The target is a GTP-binding protein, possibly just one domain of it. Its site is a mostly helical surface where charged side chains lie beside a hydrophobic patch. The binder is an antibody Fv, with a heavy chain (HC) and a light chain (LC).

Target sequence: MHIEHHPLISEFPEHRAAIHALKLSDAHFNRLAGEFEKLDKAITRAENGEEHLGDLALEVLKKQRLSLKDQLWDSLQKVVPN

Starting design: VH: QVQLVQSGAEVKKPGSSVKVSCKASGYFFSLSEIHWVRQAPGQGLEWIGYIDPFDGKIEYNQKFKDKATITADESTNTAYMELSSLRSEDTAVYYCARYLFLRYYWGQGTLVTVSS VL: DIQMTQSPSTLSASVGDRVTITCSASSSINYVHWYQQKPGKAPKLLIYTTSKLASGVPARFSGSGSGTEFTLTISSLQPDDFATYYCHQDYNRRWTFGQGTKVEVK

This is the structural model for those sequences.
């Protein structure tokens, strides 16, 4: 069974332009966006059975992914319209 | 617990080369950045470069671009740094450092001594 | 590359003193990290992302700052705190360190 991964654009589809602009203008945002994508791919591989990962280790990755998403959103809110 | 274990001390002659290894324990090697830092006797910390095992991206401090070669082997969770054309001023402790989840983990250091 | 200027270079202090070390970045950055290093040992992470204590680090250590100016504070110096301290930036994955501050017995 293959579970679709959730790239950053899929998490914030209405903010695609802002994400692209921030990745170019803010090196820290670009770094965190890259970490989010790597982490999402690792989680997807584990959930699809492509990697062996214990349940506790998988939960650590999922909590970290959520933390990264929140940090990325904090940056996005500062530059997007309400 | 994340650990980085480096290869042992080396004594080398000028003009030779040395390859230092850095083995990471546990999961998530491909999610890390592995950085190399040197510290000459009585001196501060000096960044050499990094490798990202996920996509193979490597960057060097310009000072070390022609001195150091950084590689990684995902199958063994090991990063390597080779120093070429060794000179006495290359005598230092060389650290590997792992960035993972906004945390930094350091190896124990590898003393490389260059003397005739 | 972003330069990190750390001060003072050496600081003489007594147990119980409040110690403050500063670090200035050549351009605005998001945060710094602080390390403690004792002779013959690898650097030990004390504070990450400016103000968050690393695991097992005593509460007498604190960090603050933003933009280009950052501080590490030891509220009441203990015998175990005599060491060298470094600030570290990784804003663009290219690391730079401050020159270090040696905290030594007065």
């Amino acid at each position: 069974m293959h579970i679709e991964h959730h790239p950053l654009i899929s998490e914030f589809p209405e903010h695609r332009a802002a994400i692209h602009a921030l990745k170019l203008s803010d090196a820290h945002f670009n770094r965190l966006a890259g970490e989010f994508e790597k982490l999402d791919k690792a989680i997807t591989r584990a959930e699809n059975g492509e990697e062996h990962l214990g349940d506790l280790a998988l939960e650590v990755l999922k909590k970290q992914r959520l933390s990264l998403k929140d940090q990325l959103w904090d940056s996005l809110q500062k530059v997007v319209p309400n | 617990q994340v650990q980085l274990v480096q290869s042992g001390a080396e004594v080398k002659k000028p003009g030779s080369s040395v390859k230092v290894s850095c083995k990471a324990s546990g999961y998530f090697f491909s999610l890390s950045e592995i950085h190399w830092v040197r510290q000459a006797p009585g001196q501060g910390l000096e960044w050499i470069g990094y490798i990202d095992p996920f996509d193979g991206k490597i960057e060097y401090n310009q000072k070390f671009k022609d001195k150091a070669t950084i590689t990684a082997d995902e199958s063994t969770n090991t990063a390597y740094m080779e120093l070429s054309s060794l000179r006495s001023e290359d005598t230092a402790v060389y650290y590997c450092a792992r960035y993972l989840f906004l945390r930094y983990y350091w190896g124990q250091g590898t003393l490389v001594t260059v003397s005739s | 590359d972003i330069q990190m200027t750390q001060s003072p270079s050496t600081l003489s202090a007594s147990v119980g003193d409040r110690v403050t070390i500063t670090c200035s970045a050549s351009s605005s950055i998001n945060y710094v990290h602080w390390y403690q290093q004792k002779p013959g040992k690898a650097p030990k992470l004390l504070i990450y992302t400016t103000s968050k204590l690393a695991s097992g680090v005593p509460a007498r250590f604190s960090g603050s700052g933003s933009g280009t100016e950052f501080t590490l504070t030891i509220s009441s110096l203990q015998p175990d705190d005599f060491a060298t301290y470094y600030c570290h930036q990784d804003y663009n994955r290219r690391w730079t360190f401050g020159q270090g501050t040696k905290v030594e017995v007065k």

Numbering runs sequentially along each chain, not by an antibody scheme. Binder residues carry HC or LC, and unprefixed residues are the target's. All structures and outcomes here are computed, and none has been tested by experiment.

At the start, HC F28, HC L31 and HC F101 cover the hydrophobic patch, which includes L39, A42, A57 and L61. HC E33 and LC D90 form salt bridges with R31, and HC D52 forms one with K38. Each variant is compared with the baseline, the best design so far.

## Variant 1: HC 102 and LC 90

Problem: What follows from L to H at position 102 in CDR-H3, with D to E at position 90 in CDR-L3?

Solution: The variant ranks about level with the baseline and is not kept. HC H102 only grazes the target, as the leucine does. The longer LC E90 retains the salt bridge to R31 but loses a backbone hydrogen bond to it. Keeping the charge pair may be enough here.

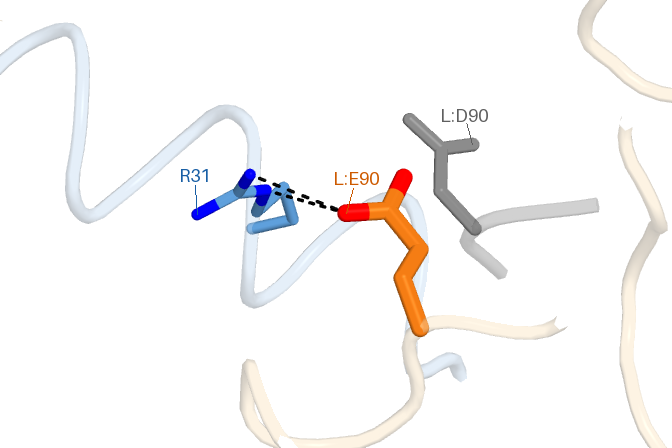
LC D to E at position 90 beside R31, with the old side chain gray, the new one orange and target residues blue. Each close-up shows one of several predicted models, with close polar atoms joined by dashes; the text counts only contacts that most of the models share.

## Variant 2: HC 102

Problem: How does L to G at position 102 in CDR-H3 fare?

Solution: The substitution is predicted to be harmless but no help, so the baseline stays. The leucine's light contact with L32 and Q71 gives way to glycine's light contact with E35, and the pose shifts. Since the side chain can go, leucine probably contributes little.

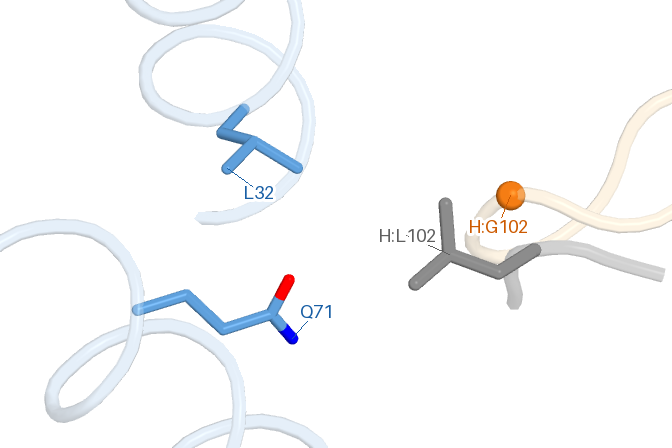
HC L to G at position 102, with L32 and Q71.

## Variant 3: HC 53

Problem: What does P to T at position 53 in CDR-H2 do?

Solution: This variant comes out ahead in the prediction and becomes the baseline. Neither residue holds a steady contact with the target, so the effect seems indirect. The pose shifts: HC F28 leaves L61 for A42 and E51, and HC F101 reaches K38. Removing proline's rigid ring may let the loop settle differently.

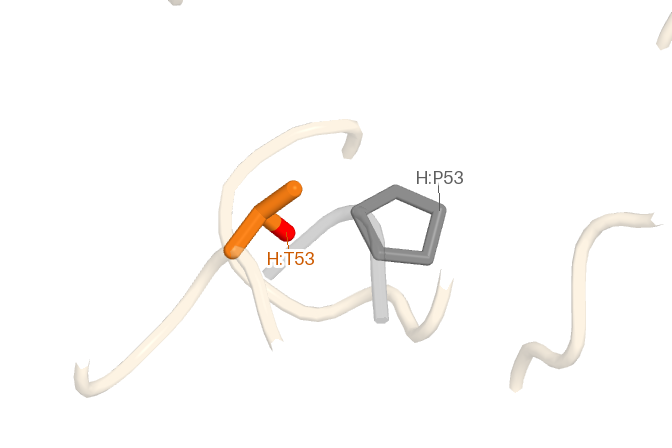
HC P to T at position 53, with no target residue close enough to draw.

## Variant 4: HC 101 and HC 104

Problem: What happens with F to Q at position 101 and Y to H at position 104, both in CDR-H3?

Solution: The variant ranks far worse and is dropped. In the baseline, HC F101 lies against K38, L39, A42 and L61, while HC Y104 just brushes R31. The variant cannot be placed reliably on the target. Polar glutamine seems ill suited to that hydrophobic patch, though either substitution could contribute.

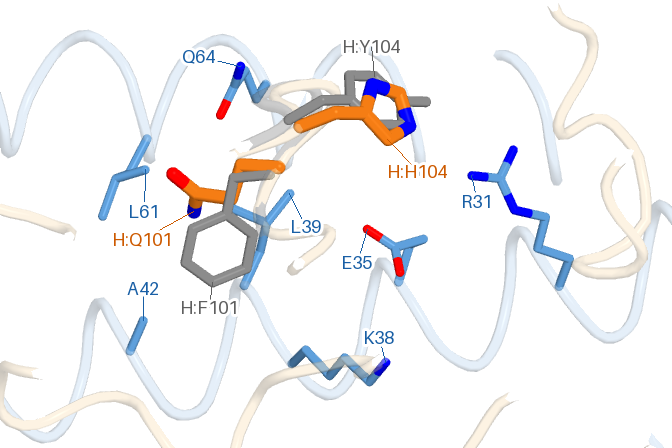
HC F to Q at position 101 and Y to H at position 104, overlaid on the earlier pose near R31, L39 and L61.

## Variant 5: LC 93

Problem: What is the effect of R to L at position 93 in CDR-L3?

Solution: It is predicted to be harmful, and arginine stays. LC R93 rests against R31, with its positive charge close to K38. Leucine keeps the contact and removes the like charge, so the contacts don't explain the loss. A hydrophobic group may fit poorly in such charged surroundings.

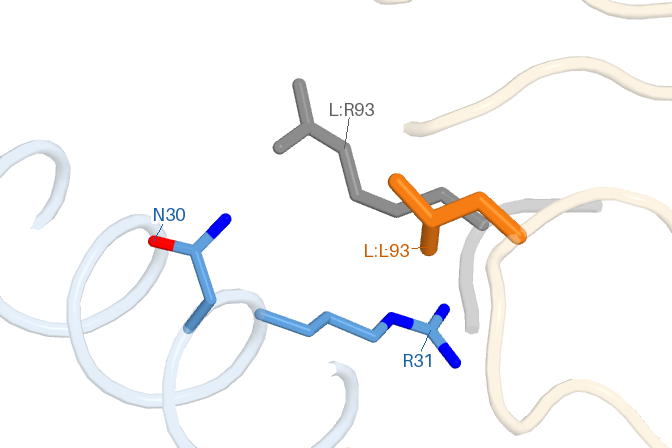
LC R to L at position 93, with the target's N30 and R31.

## Variant 6: HC 31

Problem: Where does L to V at position 31 in CDR-H1 leave the design?

Solution: It falls far behind in the prediction and is discarded. HC L31 sits against A42, whereas the shorter valine only skims A42 and K38. HC F28 also loses A42 and E51, and a regained salt bridge from HC E33 to R31 does not compensate. Leucine's reach appears to matter.

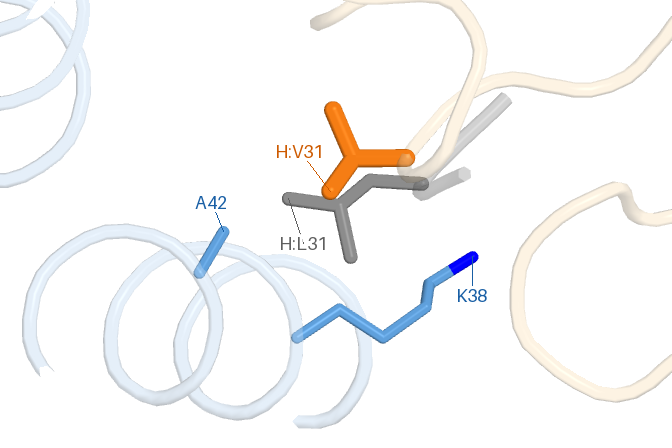
HC L to V at position 31 near K38 and A42, with the old binder overlaid on the new pose.

## Variant 7: HC 101

Problem: How does the design respond to F to L at position 101 in CDR-H3?

Solution: It is a far poorer predicted binder, so phenylalanine remains. The ring spans K38, L39, A42 and L61, and with leucine the binding position becomes uncertain. This lone substitution suggests that hydrophobicity is not enough, and that the patch needs a broad, flat side chain.

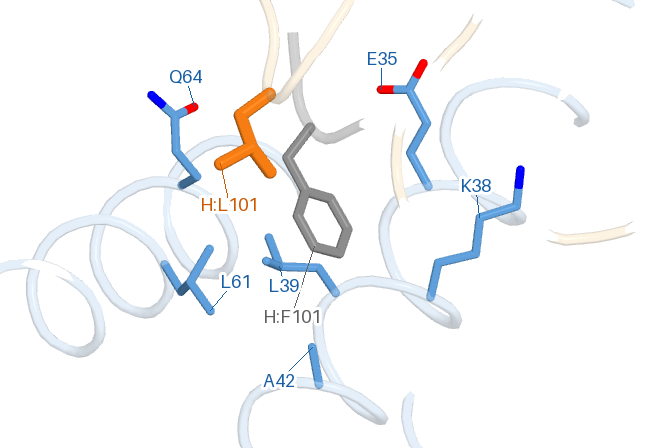
HC F to L at position 101, with K38, L39, A42 and L61.

## Variant 8: HC 101 and LC 93

Problem: What comes of F to Y at position 101 in CDR-H3, with R to N at position 93 in CDR-L3?

Solution: The pair underperforms in silico and is set aside. In a shifted pose, HC Y101 leaves the patch around L39 for E35, Q64 and L68, while LC N93 keeps only faint contact with R31. Tyrosine's hydroxyl may steer the ring toward polar neighbors, but the two effects cannot be separated.

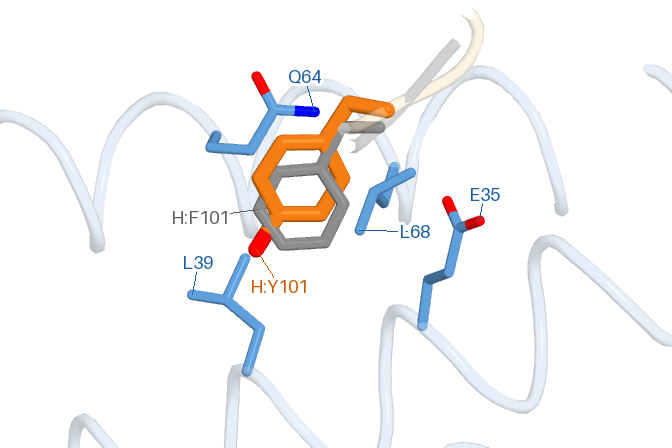
HC F to Y at position 101 near E35, L39, Q64 and L68, with the old binder overlaid on the new pose.

## Variant 9: HC 54

Problem: What does F to I at position 54 in CDR-H2 bring?

Solution: The variant ranks far worse, and the baseline stands. HC F54 lies along K38, while the isoleucine variant has no dependable placement. A flat ring can cover the hydrocarbon stem of a lysine, which branched isoleucine probably does less well.

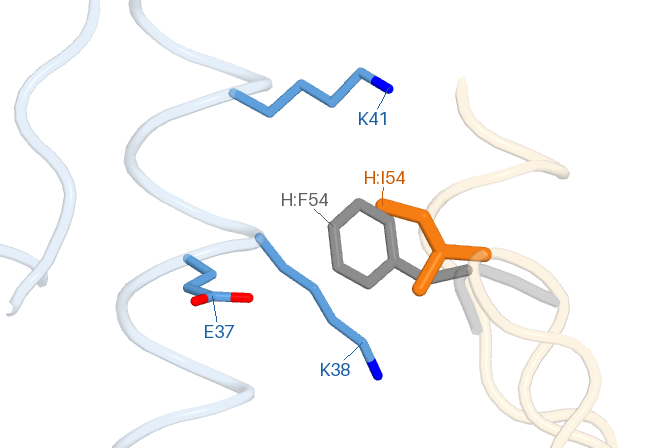
HC F to I at position 54, overlaid on the earlier pose near E37, K38 and K41.

## Variant 10: HC 54 and HC 101

Problem: How do F to H at position 54 in CDR-H2 and F to I at position 101 in CDR-H3 fare together?

Solution: They come out far behind in the prediction, and neither is kept. Both phenylalanines touch K38 in the baseline, and without them the modelled complex is unreliable. Histidine is smaller and more polar, and isoleucine has no ring. The result fits the earlier losses at both positions without apportioning blame.

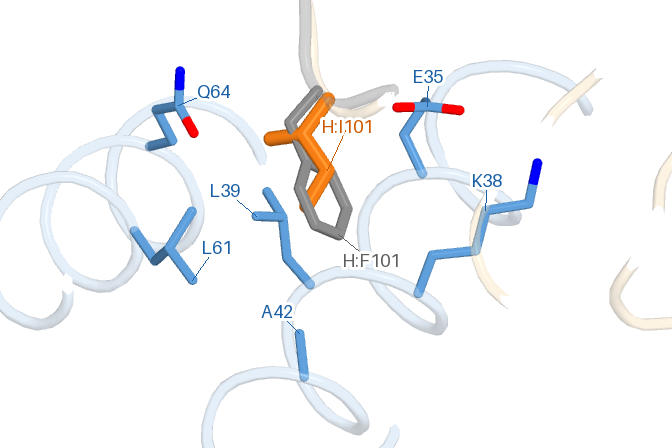
HC F to I at position 101, overlaid on the earlier pose near K38, L39, A42 and L61.

## Variant 11: HC 102

Problem: What follows from L to Q at position 102 in CDR-H3?

Solution: The variant outperforms the baseline in silico and replaces it. Where leucine merely brushes Q64, HC Q102 hydrogen-bonds to Q71. The pose shifts, bringing HC F28 onto A57, V60 and L61. Glutamine's length and amide tip seem to supply a bond that leucine, glycine and histidine do not make.

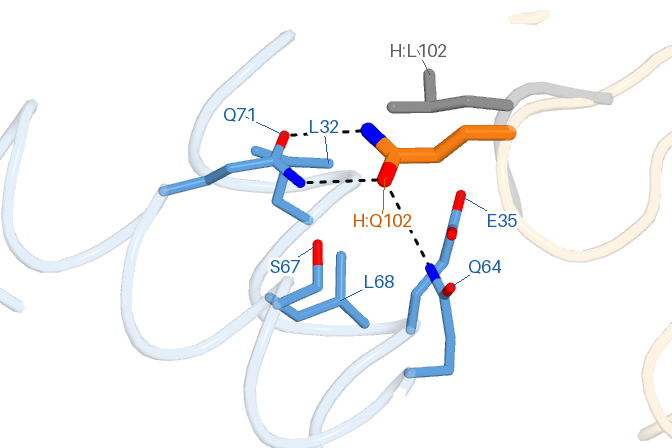
HC L to Q at position 102 near L32, Q64 and Q71, with the old binder overlaid on the new pose.

## Variant 12: HC 28 and HC 99

Problem: What happens with F to Y at position 28 in CDR-H1 and Y to H at position 99 in CDR-H3?

Solution: This is a poorer predicted binder and is not carried forward. HC Y28 adds a hydrogen bond to the backbone of A57 but loses V60. HC H99 hydrogen-bonds to R31, giving up tyrosine's packing against R31 and E35 and its bond to E35. The new bonds apparently do not repay the lost contacts, though either substitution may be responsible.

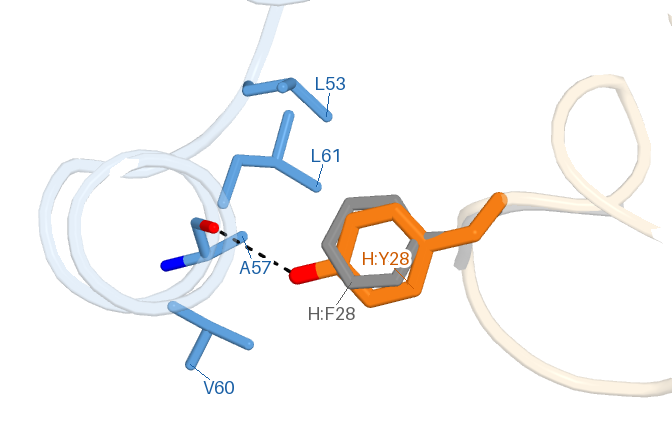
HC F to Y at position 28, with A57, V60 and L61.

## Variant 13: HC 101 and LC 90

Problem: What results from F to H at position 101 in CDR-H3, with D to T at position 90 in CDR-L3?

Solution: The variant ranks worse, leaving the baseline in place. The binder adopts a different pose. HC H101 abandons L39, V60, L61 and Q64 for H5, and LC T90 trades the R31 salt bridge for a backbone hydrogen bond to R45. Losing a hydrophobic anchor and a charge pair together may release the binder from its site.

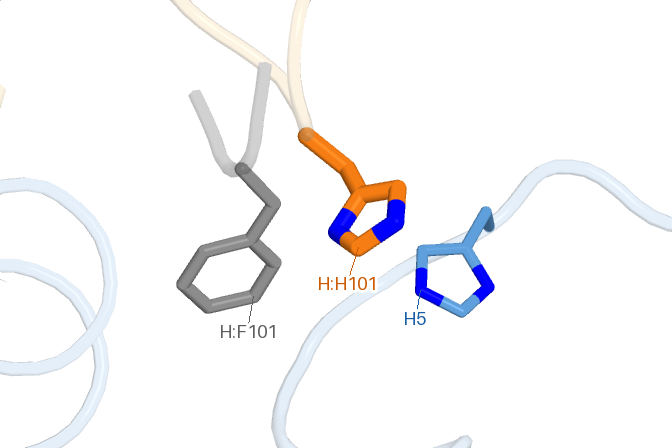
HC F to H at position 101 beside H5, with the old binder overlaid on the new pose.

## Variant 14: LC 30 and LC 93

Problem: What do N to S at position 30 in CDR-L1 and R to Q at position 93 in CDR-L3 do together?

Solution: The pair is predicted to be helpful, and both enter the baseline. LC S30 gives up a hydrogen bond to H28 and only grazes H28 and D26. LC Q93 touches R31 lightly and removes a positive charge near R31 and K38. Less repulsion is a plausible benefit, but the leucine and asparagine variants also remove that charge and rank worse. Neither substitution can take sole credit.

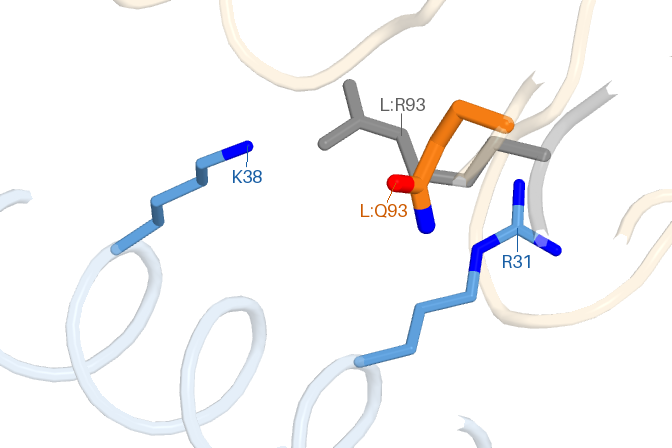
LC R to Q at position 93, with R31 and K38.

## Variant 15: HC 101 and HC 102

Problem: How does the design fare with F to L at position 101 and Q to L at position 102, both in CDR-H3?

Solution: It underperforms by a wide margin in silico and is dropped. HC L101 keeps L39 but loses L61 and Q64. HC L102 still meets L32 but cannot hydrogen-bond to Q71. Both losses agree with the earlier single substitutions, which favor phenylalanine and glutamine over leucine.

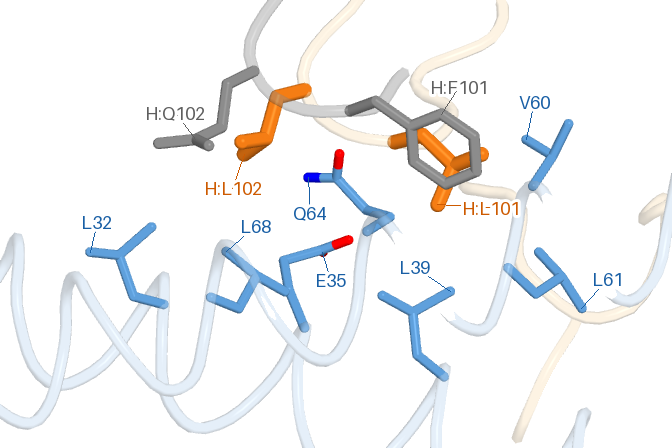
HC F to L at position 101 and Q to L at position 102, with L32, L39, L61 and Q64.

## Variant 16: HC 102 and LC 30

Problem: What comes of Q to S at position 102 in CDR-H3, with S to N at position 30 in CDR-L1?

Solution: The variant lands far behind in the prediction and is not kept. HC S102 loses L32 and Q71 and only skims Q64. LC N30 regains packing against H28, without its former hydrogen bond. Serine is probably too short to reach Q71, although the LC substitution may share the cost.

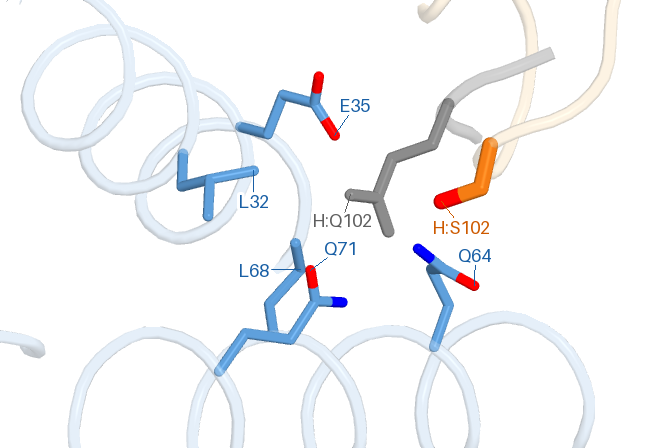
HC Q to S at position 102, with L32, Q64 and Q71.

## What the target wants

The best design overall is variant 14, which ranks far better than the start and has a confidently predicted interface. It carries HC P to T at position 53, HC L to Q at position 102, LC N to S at position 30 and LC R to Q at position 93.

Final design: VH: QVQLVQSGAEVKKPGSSVKVSCKASGYFFSLSEIHWVRQAPGQGLEWIGYIDTFDGKIEYNQKFKDKATITADESTNTAYMELSSLRSEDTAVYYCARYLFQRYYWGQGTLVTVSS VL: DIQMTQSPSTLSASVGDRVTITCSASSSISYVHWYQQKPGKAPKLLIYTTSKLASGVPARFSGSGSGTEFTLTISSLQPDDFATYYCHQDYNQRWTFGQGTKVEVK

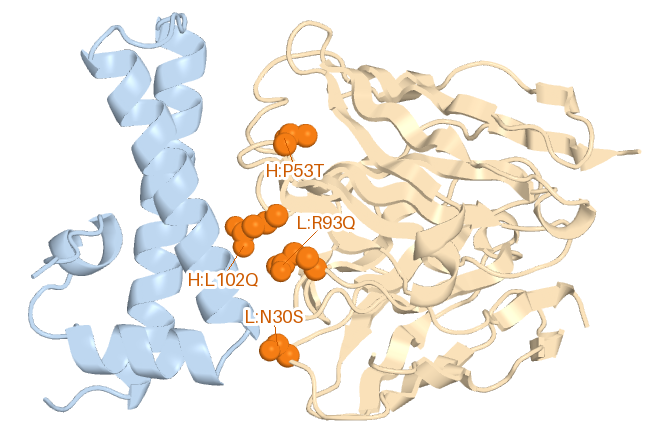
The final complex, with the target pale blue, the binder pale orange and side chains that differ from the start as orange spheres.

The predictions favor a hydrophobic center, with HC F101 against L39 and L61, HC F54 along K38 and K41, and HC L31 reaching A42. HC F28 extends this cover over A57, V60 and L61.

Around that center, they favor matched polar partners. HC Q102 bonds to Q71, HC Y99 to E35, HC Y104 to R31 and LC Y31 to H28. The acidic HC E33 and LC D90 pair with R31, and HC D52 with K38, though none of these acids is tested alone. HC T53 seems to help indirectly, and the neutral, polar LC S30 and LC Q93 are supported as a pair.

The predictions argue against replacing the rings at HC 54 and HC 101, shortening HC L31, giving up glutamine at HC 102 or placing leucine at LC 93.